Changes to a nanobody against a mycobacterial NUMOD4 domain-containing protein

The target is a NUMOD4 domain-containing protein from Mycobacterium, or possibly one domain of it: MAQAASSMTFLSMAADDTEVWLPVCGYESHYEISNLGRHRGLPRQVRACPNGVERTRIVPGGILVPMRRRESDRWRIKLYRSNTPQHFDLAAVVLATFRSPAPTPDHYAQHIDGNFDNCRLENLRWALRDAAEAAV

The starting binder is a nanobody (VHH) of 119 residues: QVKLEESGGGLVQAGRSLRLSCAASEHDDSINYMGWFRQAPGKERESVAVISISGSYTSYADSVKGRFTISRDNAKKTLYLQMNSLKPEDTAVYYCAAIETGEGLRFSWGQGTQVTVSS

Backbone model:
């Protein structure tokens, strides 16, 4: 057998595997996401001045943990803007940040290797959603 | 293909400052960000600072926040890294990078410039 030949083909991608953090669209001052599928909060000013005097406090940032309900589920992230949470599919945010927004509403972020734990950019692509899934 | 040339590295005492420059020739219109990265001996290359081409967004590694400032001079097509309050831990080869998004993530790297901070 061609020992490790397929592995060496994949390993050629590792030269560009440097982690870079870019802003999440619509959350540019609050959250970043990396090409390795991690997300983090940025340090942000919190206004807490009831008397009109600007009083700012820096909330520290840091690496955040994505969520799922079951081990078979996709990873999701919760992002806040104006104290209002929104939930997003982690893989979709990676693609939207580093490639493009979903081409149509019928596209979803597909894991090329089928492993939902692998949200690295190179393992993700936009794919058309099955019409049966959209009926749910 | 964009060509990047770094300059401004050198040997400097802890607590002092350096300013790195990166001149870019012939830009690809698909470049969305530029950044500084560094690699210390025995460590993986790490992001130091990233700036959008418009200049409207900047991001920094936690270890350099408040000490380093990334900026870009649009007229000169030059990226800068102002490094203040240097520490021995900042010793590394510093790389300028042009970052393309859209079709996927692609880096164009400079050759690097050595920064050595002595105590």
């Amino acid at each position: 057998m061609a020992q490790a030949a397929s592995s060496m083909t994949f390993l050629s991608m590792a030269a560009d595997d440097t982690e870079v953090w870019l802003p999440v669209c619509g959350y540019e001052s609050h959250y970043e996401i990396s090409n390795l599928g991690r997300h983090r909060g940025l340090p942000r000013q919190v206004r807490a001045c009831p008397n009109g005097v600007e009083r700012t406090r820096i909330v520290p940032g840091g690496i955040l943990v994505p969520m799922r309900r079951r081990e078979s589920d996709r990873w999701r992230i919760k992002l806040y803007r104006s104290n209002t949470p929104q939930h997003f599919d982690l893989a979709a945010v990676v693609l939207a940040t580093f490639r493009s927004p979903a081409p149509t509403p019928d596209h979803y972020a597909q894991h090329i290797d089928g492993n939902f734990d692998n949200c690295r950019l190179e393992n993700l692509r936009w794919a058309l959603r099955d019409a049966a899934e959209a009926a749910v | 293909q964009v060509k990047l040339e770094e300059s401004g590295g050198g040997l400097v005492q802890a607590g002092r400052s350096l300013r790195l420059s990166c001149a870019a020739s012939e830009h690809d219109d698909s470049i969305n960000y530029m950044g500084w990265f560094r690699q210390a001996p025995g460590k993986e290359r790490e992001s130091v600072a990233v700036i959008s081409i418009s200049g409207s967004y900047t991001s920094y590694a936690d270890s350099v926040k408040g000490r380093f400032t990334i900026s870009r001079d649009n007229a000169k097509k030059t990226l800068y890294l102002q490094m203040n309050s240097l520490k021995p831990e900042d010793t590394a080869v510093y790389y300028c990078a042009a970052i393309e998004t859209g079709e996927g993530l692609r880096f164009s790297w400079g050759q690097g410039t050595q920064v050595t901070v002595s105590s």

All structures and outcomes here are computed from models of the binding interface, not measured. Numbering is sequential along each chain, not by an antibody scheme, and residues are the binder's unless marked as the target's.

At the start, Tyr33 in CDR1 rests on target Leu22 and Pro23. In CDR2, Tyr57 lies against target Pro23 and Glu32, and both Tyr57 and Ser59 hydrogen-bond to that glutamate. In CDR3, Thr101 meets target Phe98, Gly102 bonds to it backbone to backbone, Leu105 covers target Val20, Asn35 and Phe98, and Phe107 shares the valine. From the framework, Phe37 and Trp109 reach target Thr18, and Lys65 meets target Pro43. Each variant is built on and compared with the reference, the best design so far.

The first variant, p.Gly102Phe + p.Gly104Glu in CDR3, is predicted to impair binding greatly. The backbone bond from position 102 to target Phe98 disappears, and both new residues only graze the target, so the added bulk offers little in return.

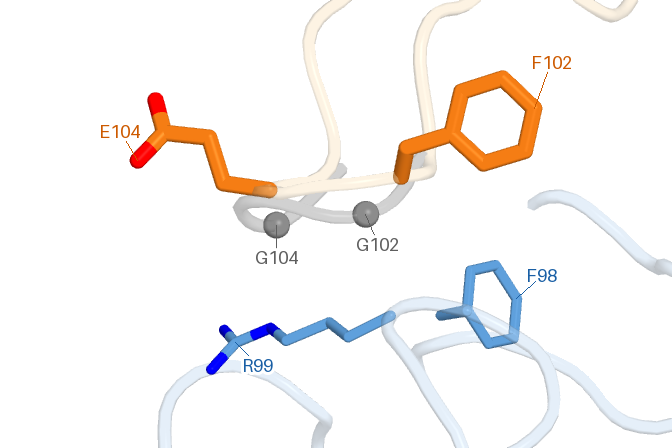
Close-up of p.Gly102Phe + p.Gly104Glu with target Phe98 and Arg99, with old side chains gray, new ones orange and target residues blue. Dashes in these pictures mark polar contacts in a single prediction; only those that persist from model to model count as bonds in the text.

Further along CDR3, p.Leu105Ile + p.Phe107Leu is a poorer predicted binder. Ile105 trades target Asn35 for Leu121, Leu107 stays on target Val20, and Tyr57 stops packing against target Glu32. Both positions remain hydrophobic, which suggests a problem of shape.

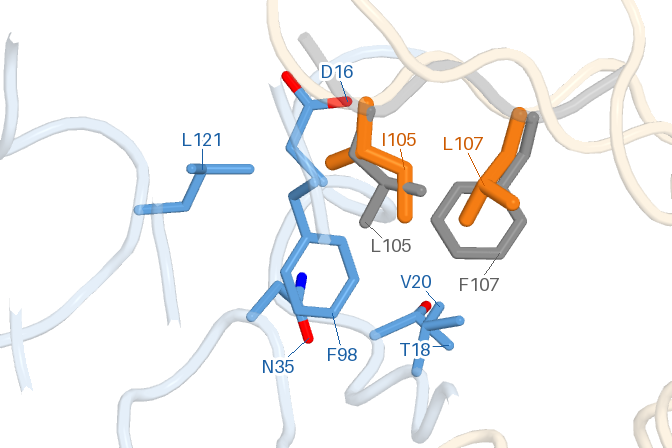
The changes p.Leu105Ile + p.Phe107Leu with target Val20, Asn35, Phe98 and Leu121.

The pair p.Ser59Pro + p.Phe107Met is computed to be unfavorable. Met107 keeps target Val20, which Phe37 now also reaches. Proline rests against target Glu32 but has no hydroxyl to bond with it, a plausible source of the loss.

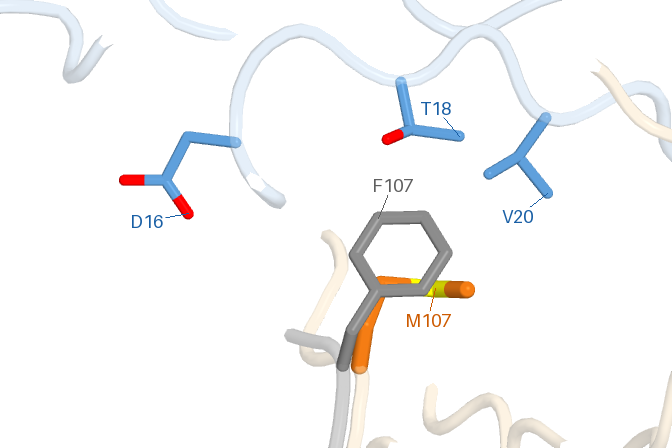
The change p.Phe107Met with target Asp16, Thr18 and Val20.

With p.Gly102Ser, the nanobody is far less likely to bind, by the model. The backbone bond to target Phe98 goes again, leaving a faint touch on target Arg99, although Phe37 gains target Val20. Since even serine is costly, the loop may need glycine's small size or unusual backbone angles.

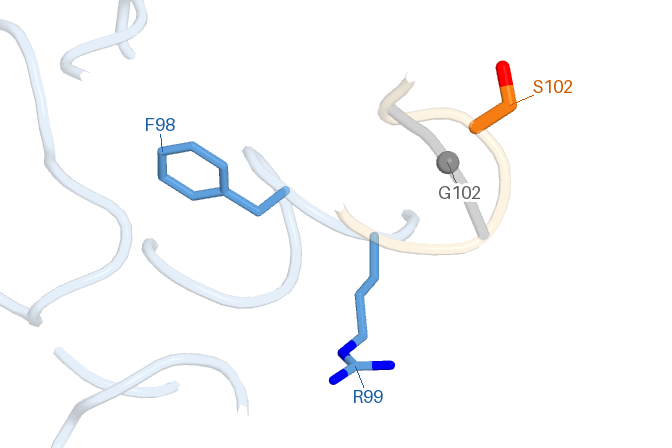
The change p.Gly102Ser with target Phe98 and Arg99.

Next, p.Tyr57Lys + p.Phe107Leu is predicted to impair binding. Lysine could pair with target Glu32, yet it only brushes target Pro23, and the pose shifts. Leu107 is off target Val20, Tyr33 leaves target Pro23, and Gly102 bonds to target Arg99 instead of Phe98. New bonds from Ser59 and Thr101 to the target backbone apparently do not compensate.

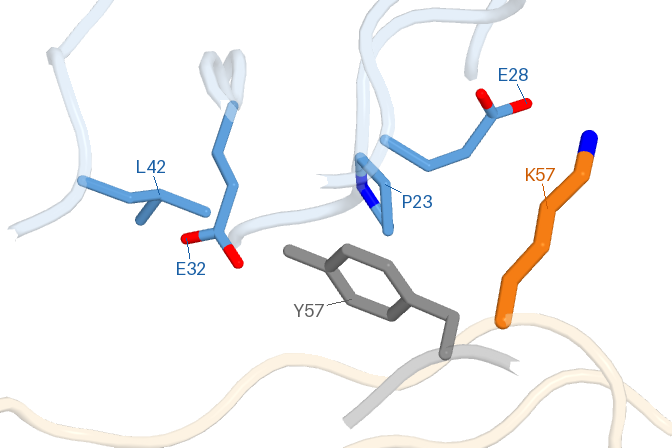
The change p.Tyr57Lys with target Pro23, Glu28 and Glu32.

The variant p.Gly104Met + p.Phe107Tyr leaves predicted binding about level. Met104 hardly meets the target. Tyr107 lies against target Thr18 and Val20 and bonds to the threonine's backbone, while Phe37 gains the valine. The contacts do not explain why these additions bring no benefit.

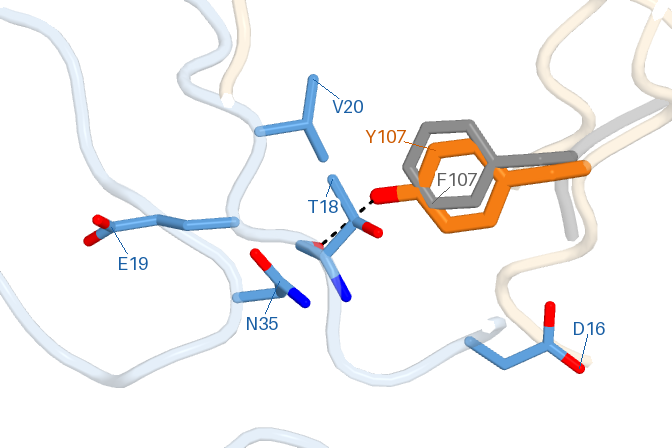
The change p.Phe107Tyr with target Thr18, Glu19 and Val20.

The single change p.Phe107Leu is predicted to improve binding and becomes the reference. Leucine holds target Val20, and Phe37 joins it. The smaller side chain may fit this strand better, though the Phe37 contact also appears in variants that gain nothing. By inference, the earlier losses with Leu107 owe more to its partners, Ile105 and Lys57.

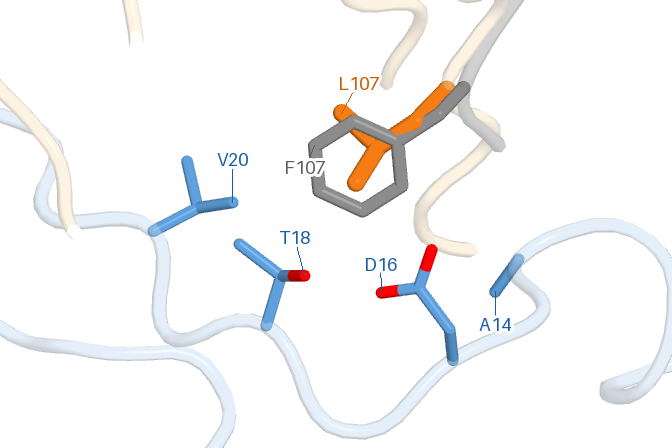
The change p.Phe107Leu with target Asp16, Thr18 and Val20.

Across CDR1 and CDR2, p.Tyr33Phe + p.Tyr57Asn is a much poorer predicted binder. Phe33 keeps target Leu22 but loses Pro23, and the short Asn57 only skims that proline and makes no bond to target Glu32. Aromatic rings stack well on proline, so losing both contacts probably matters.

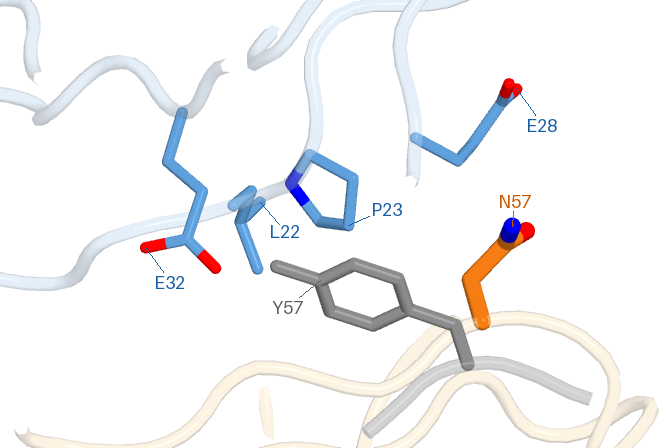
The change p.Tyr57Asn with target Leu22, Pro23, Glu28 and Glu32.

In CDR3, p.Leu105Val + p.Arg106His is computed to be strongly unfavorable. The model cannot place this binder reliably, so its contacts are unknown. Leu105 spans target Val20, Asn35 and Phe98 in the reference, whereas Arg106 has no lasting contact. Shortening the leucine is the likelier cause, but is not tested alone.

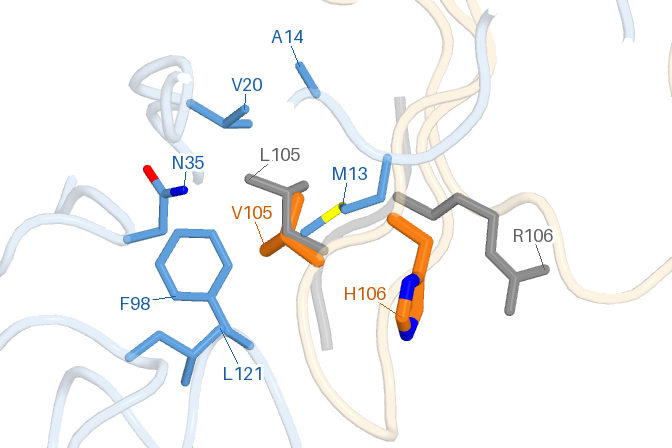
The changes p.Leu105Val + p.Arg106His with target Val20, Asn35, Phe98 and Leu121.

The charge reversal p.Glu103Arg is computed to be about neutral. A hydrogen bond from this residue's backbone to target Arg99 gives way to light contact with target Phe98 and Arg99. Charge here seems to matter little, despite the neighboring target arginine.

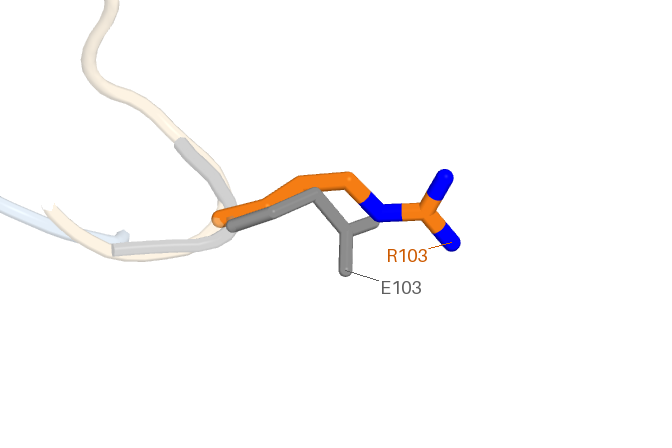
Close-up of p.Glu103Arg, with no target residue near enough to draw.

With p.Gly104Tyr + p.Leu105Phe, the nanobody is more likely to bind, by the model, and both changes join Leu107 in the reference. Phe105 retains target Val20, Asn35 and Phe98 and adds Leu121, although Thr101 loosens from target Phe98. Tyr104, like the glycine, makes only glancing contact. The ring at 105 probably fills this largely hydrophobic patch better, but the two effects are not separated.

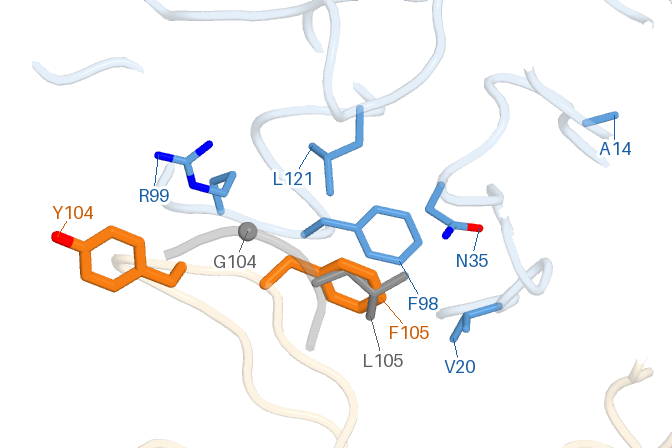
The changes p.Gly104Tyr + p.Leu105Phe with target Val20, Asn35, Phe98, Arg99 and Leu121.

The variant p.Ile99Met + p.Gly102Arg is predicted to impair binding severely. Met99 remains marginal, near target Val20 and Leu22. Arg102 loses the backbone bond to target Phe98, and Leu107 comes off target Val20. This fits the earlier signs that position 102 has no room for a side chain.

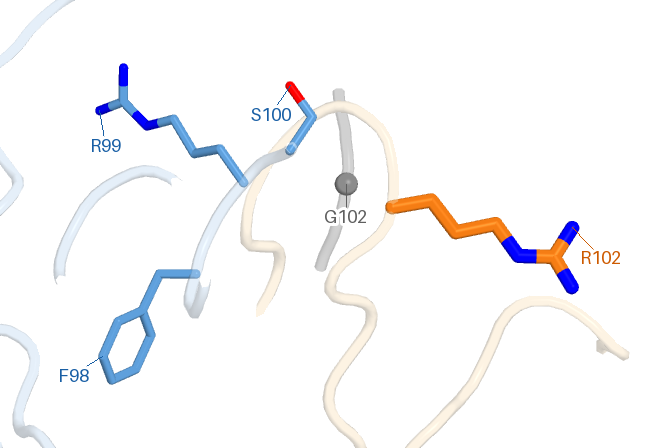
The change p.Gly102Arg with target Phe98, Arg99 and Ser100.

Combining p.Phe105Leu + p.Leu107Val gives a poorer predicted binder. Leu105 keeps the rest of its patch but loses target Val20, which Val107 scarcely reaches. Ile99 now packs against that target valine, apparently too little to make up for two smaller side chains.

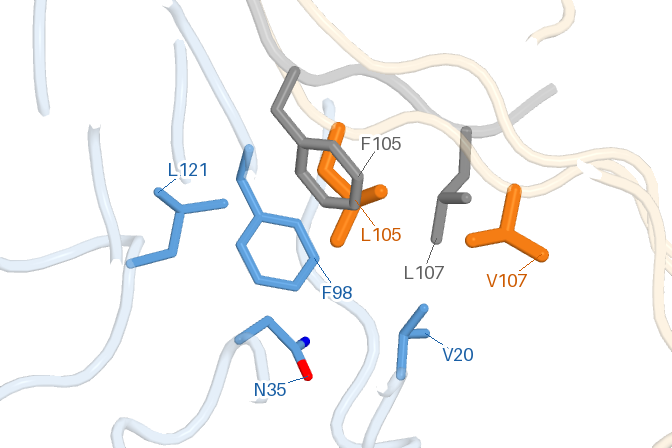
The changes p.Phe105Leu + p.Leu107Val with target Val20, Asn35, Phe98 and Leu121.

The pair p.Thr101Phe + p.Phe105Tyr is computed to be unfavorable. Phe101 settles on target Leu22 and Phe98, which threonine only brushes, and Ile99 gains that leucine. However, Tyr105 gives up target Val20 and Asn35, and Gly102 loses its bond to target Phe98. The extra bulk may reseat the loop.

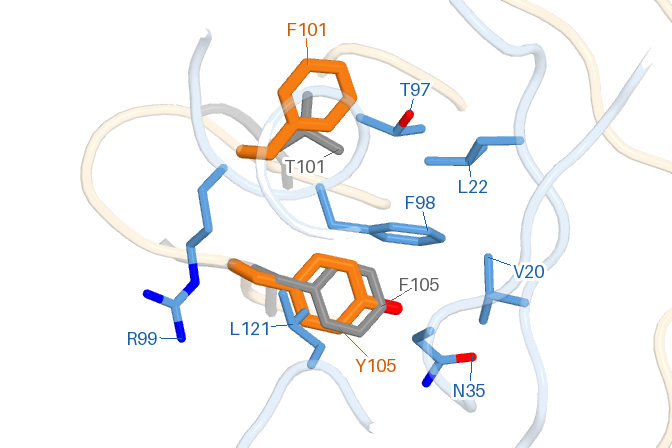
The changes p.Thr101Phe + p.Phe105Tyr with target Val20, Leu22, Asn35, Phe98 and Leu121.

In CDR2, p.Tyr57Trp + p.Ser59Asn is predicted to improve binding, and both changes are carried forward. The hydrogen bonds to target Glu32 go, but the broad tryptophan ring spreads over target Leu22, Pro23, Glu28 and Glu32. Asn59 rests on target Glu32 and bonds to the backbone of target Trp21, while Gly102 gains a backbone bond with target Ser100. Wider packing and backbone pairing seem to outweigh the lost bonds.

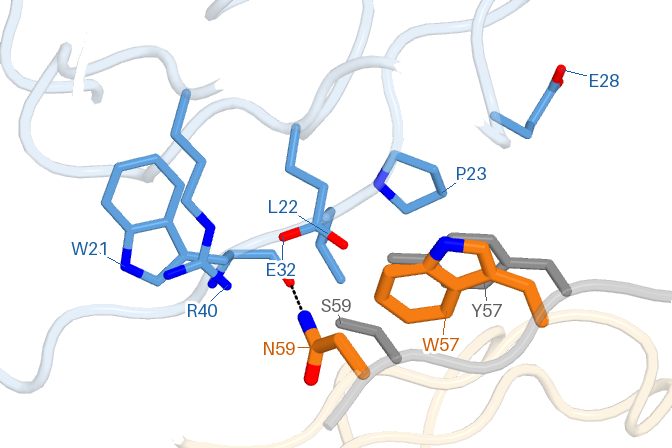
The changes p.Tyr57Trp + p.Ser59Asn with target Trp21, Leu22, Pro23, Glu28 and Glu32.

The variant p.Glu103Gln + p.Phe105Tyr is about as likely to bind as the reference, by the model. Position 103 goes from light contact to a bond between its backbone and target Arg99, while Tyr105 again loses target Val20 and Asn35. Either these effects cancel, or tyrosine is tolerated and Phe101 explains more of the earlier loss.

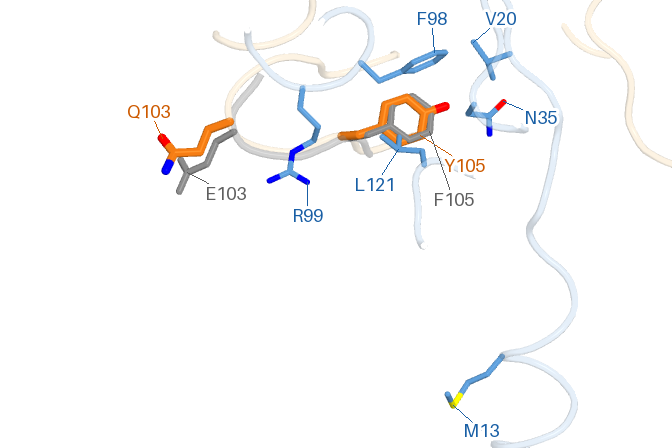
The changes p.Glu103Gln + p.Phe105Tyr with target Val20, Asn35, Phe98, Arg99 and Leu121.

With p.Asn32Lys + p.Asn59Ser, predicted binding is essentially unchanged. Neither residue at CDR1 position 32 holds a contact. Ser59 bonds to target Glu32 in place of Trp21, and Trp57 gains a bond to the backbone of target Glu28. This hints that tryptophan supplies most of the CDR2 gain. Gly102 loses its bond to target Phe98 without net cost, so that bond alone probably does not explain the preference for glycine.

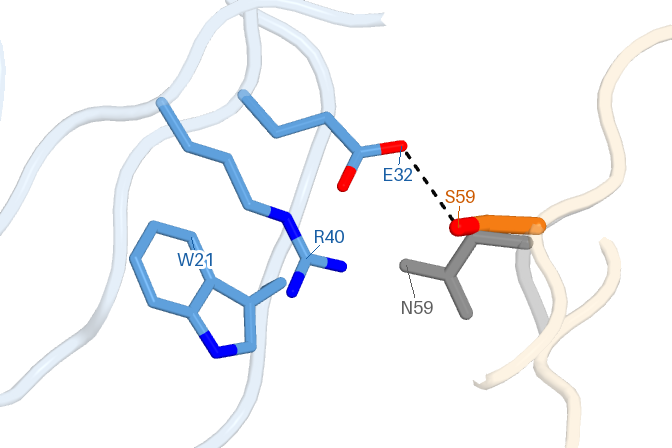
The change p.Asn59Ser with target Trp21, Glu32 and Arg40.

The pair p.Tyr33Ser + p.Gly102Asn is computed to be highly unfavorable. No trustworthy placement emerges. The changes remove both the ring lying on target Leu22 and Pro23 and the glycine paired with target Phe98 and Ser100, and either could contribute.

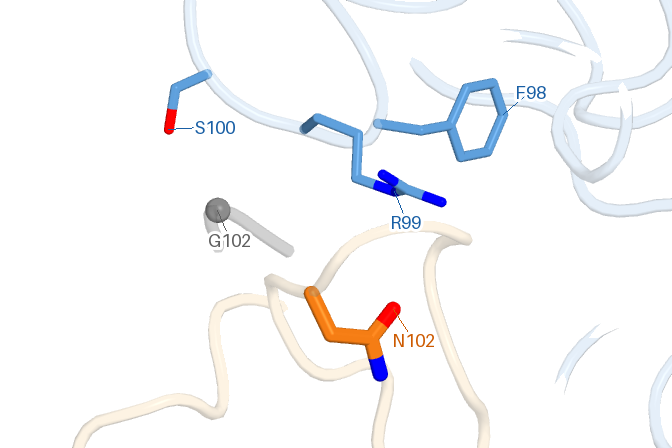
The change p.Gly102Asn, laid onto the reference pose, with target Phe98, Arg99 and Ser100.

The best design carries p.Tyr57Trp + p.Ser59Asn + p.Gly104Tyr + p.Leu105Phe + p.Phe107Leu. It is a far better predicted binder than the start, with a confidently modelled interface. Its sequence is: QVKLEESGGGLVQAGRSLRLSCAASEHDDSINYMGWFRQAPGKERESVAVISISGSWTNYADSVKGRFTISRDNAKKTLYLQMNSLKPEDTAVYYCAAIETGEYFRLSWGQGTQVTVSS

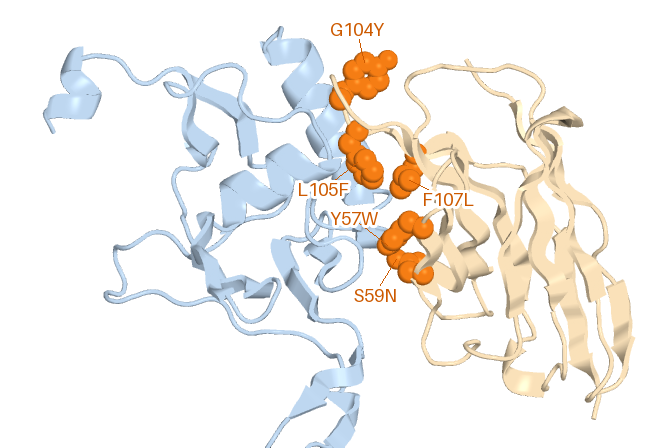
The whole final complex, target pale blue and binder pale orange, with side chains that differ from the start as orange spheres.

Against this target, the predictions favor hydrophobic cover on two patches. Binder Phe105 spans target Val20, Asn35, Phe98 and Leu121, with Leu107 and Phe37 also on the valine and Trp109 alongside, packing on target Thr18 and bonding to target Asp16. The aromatic Tyr33 and Trp57 cover target Leu22 and Pro23. Position 59 suits a small hydrogen-bonding residue, asparagine or serine, and position 102 suits glycine, paired with the target backbone. Binder positions 32, 103 and 104 appear more permissive. The predictions argue most strongly against replacing Gly102 and, on the weaker evidence of paired changes, against isoleucine or valine at 105, valine at 107, phenylalanine at 101, proline at 59 and losing the ring at 57.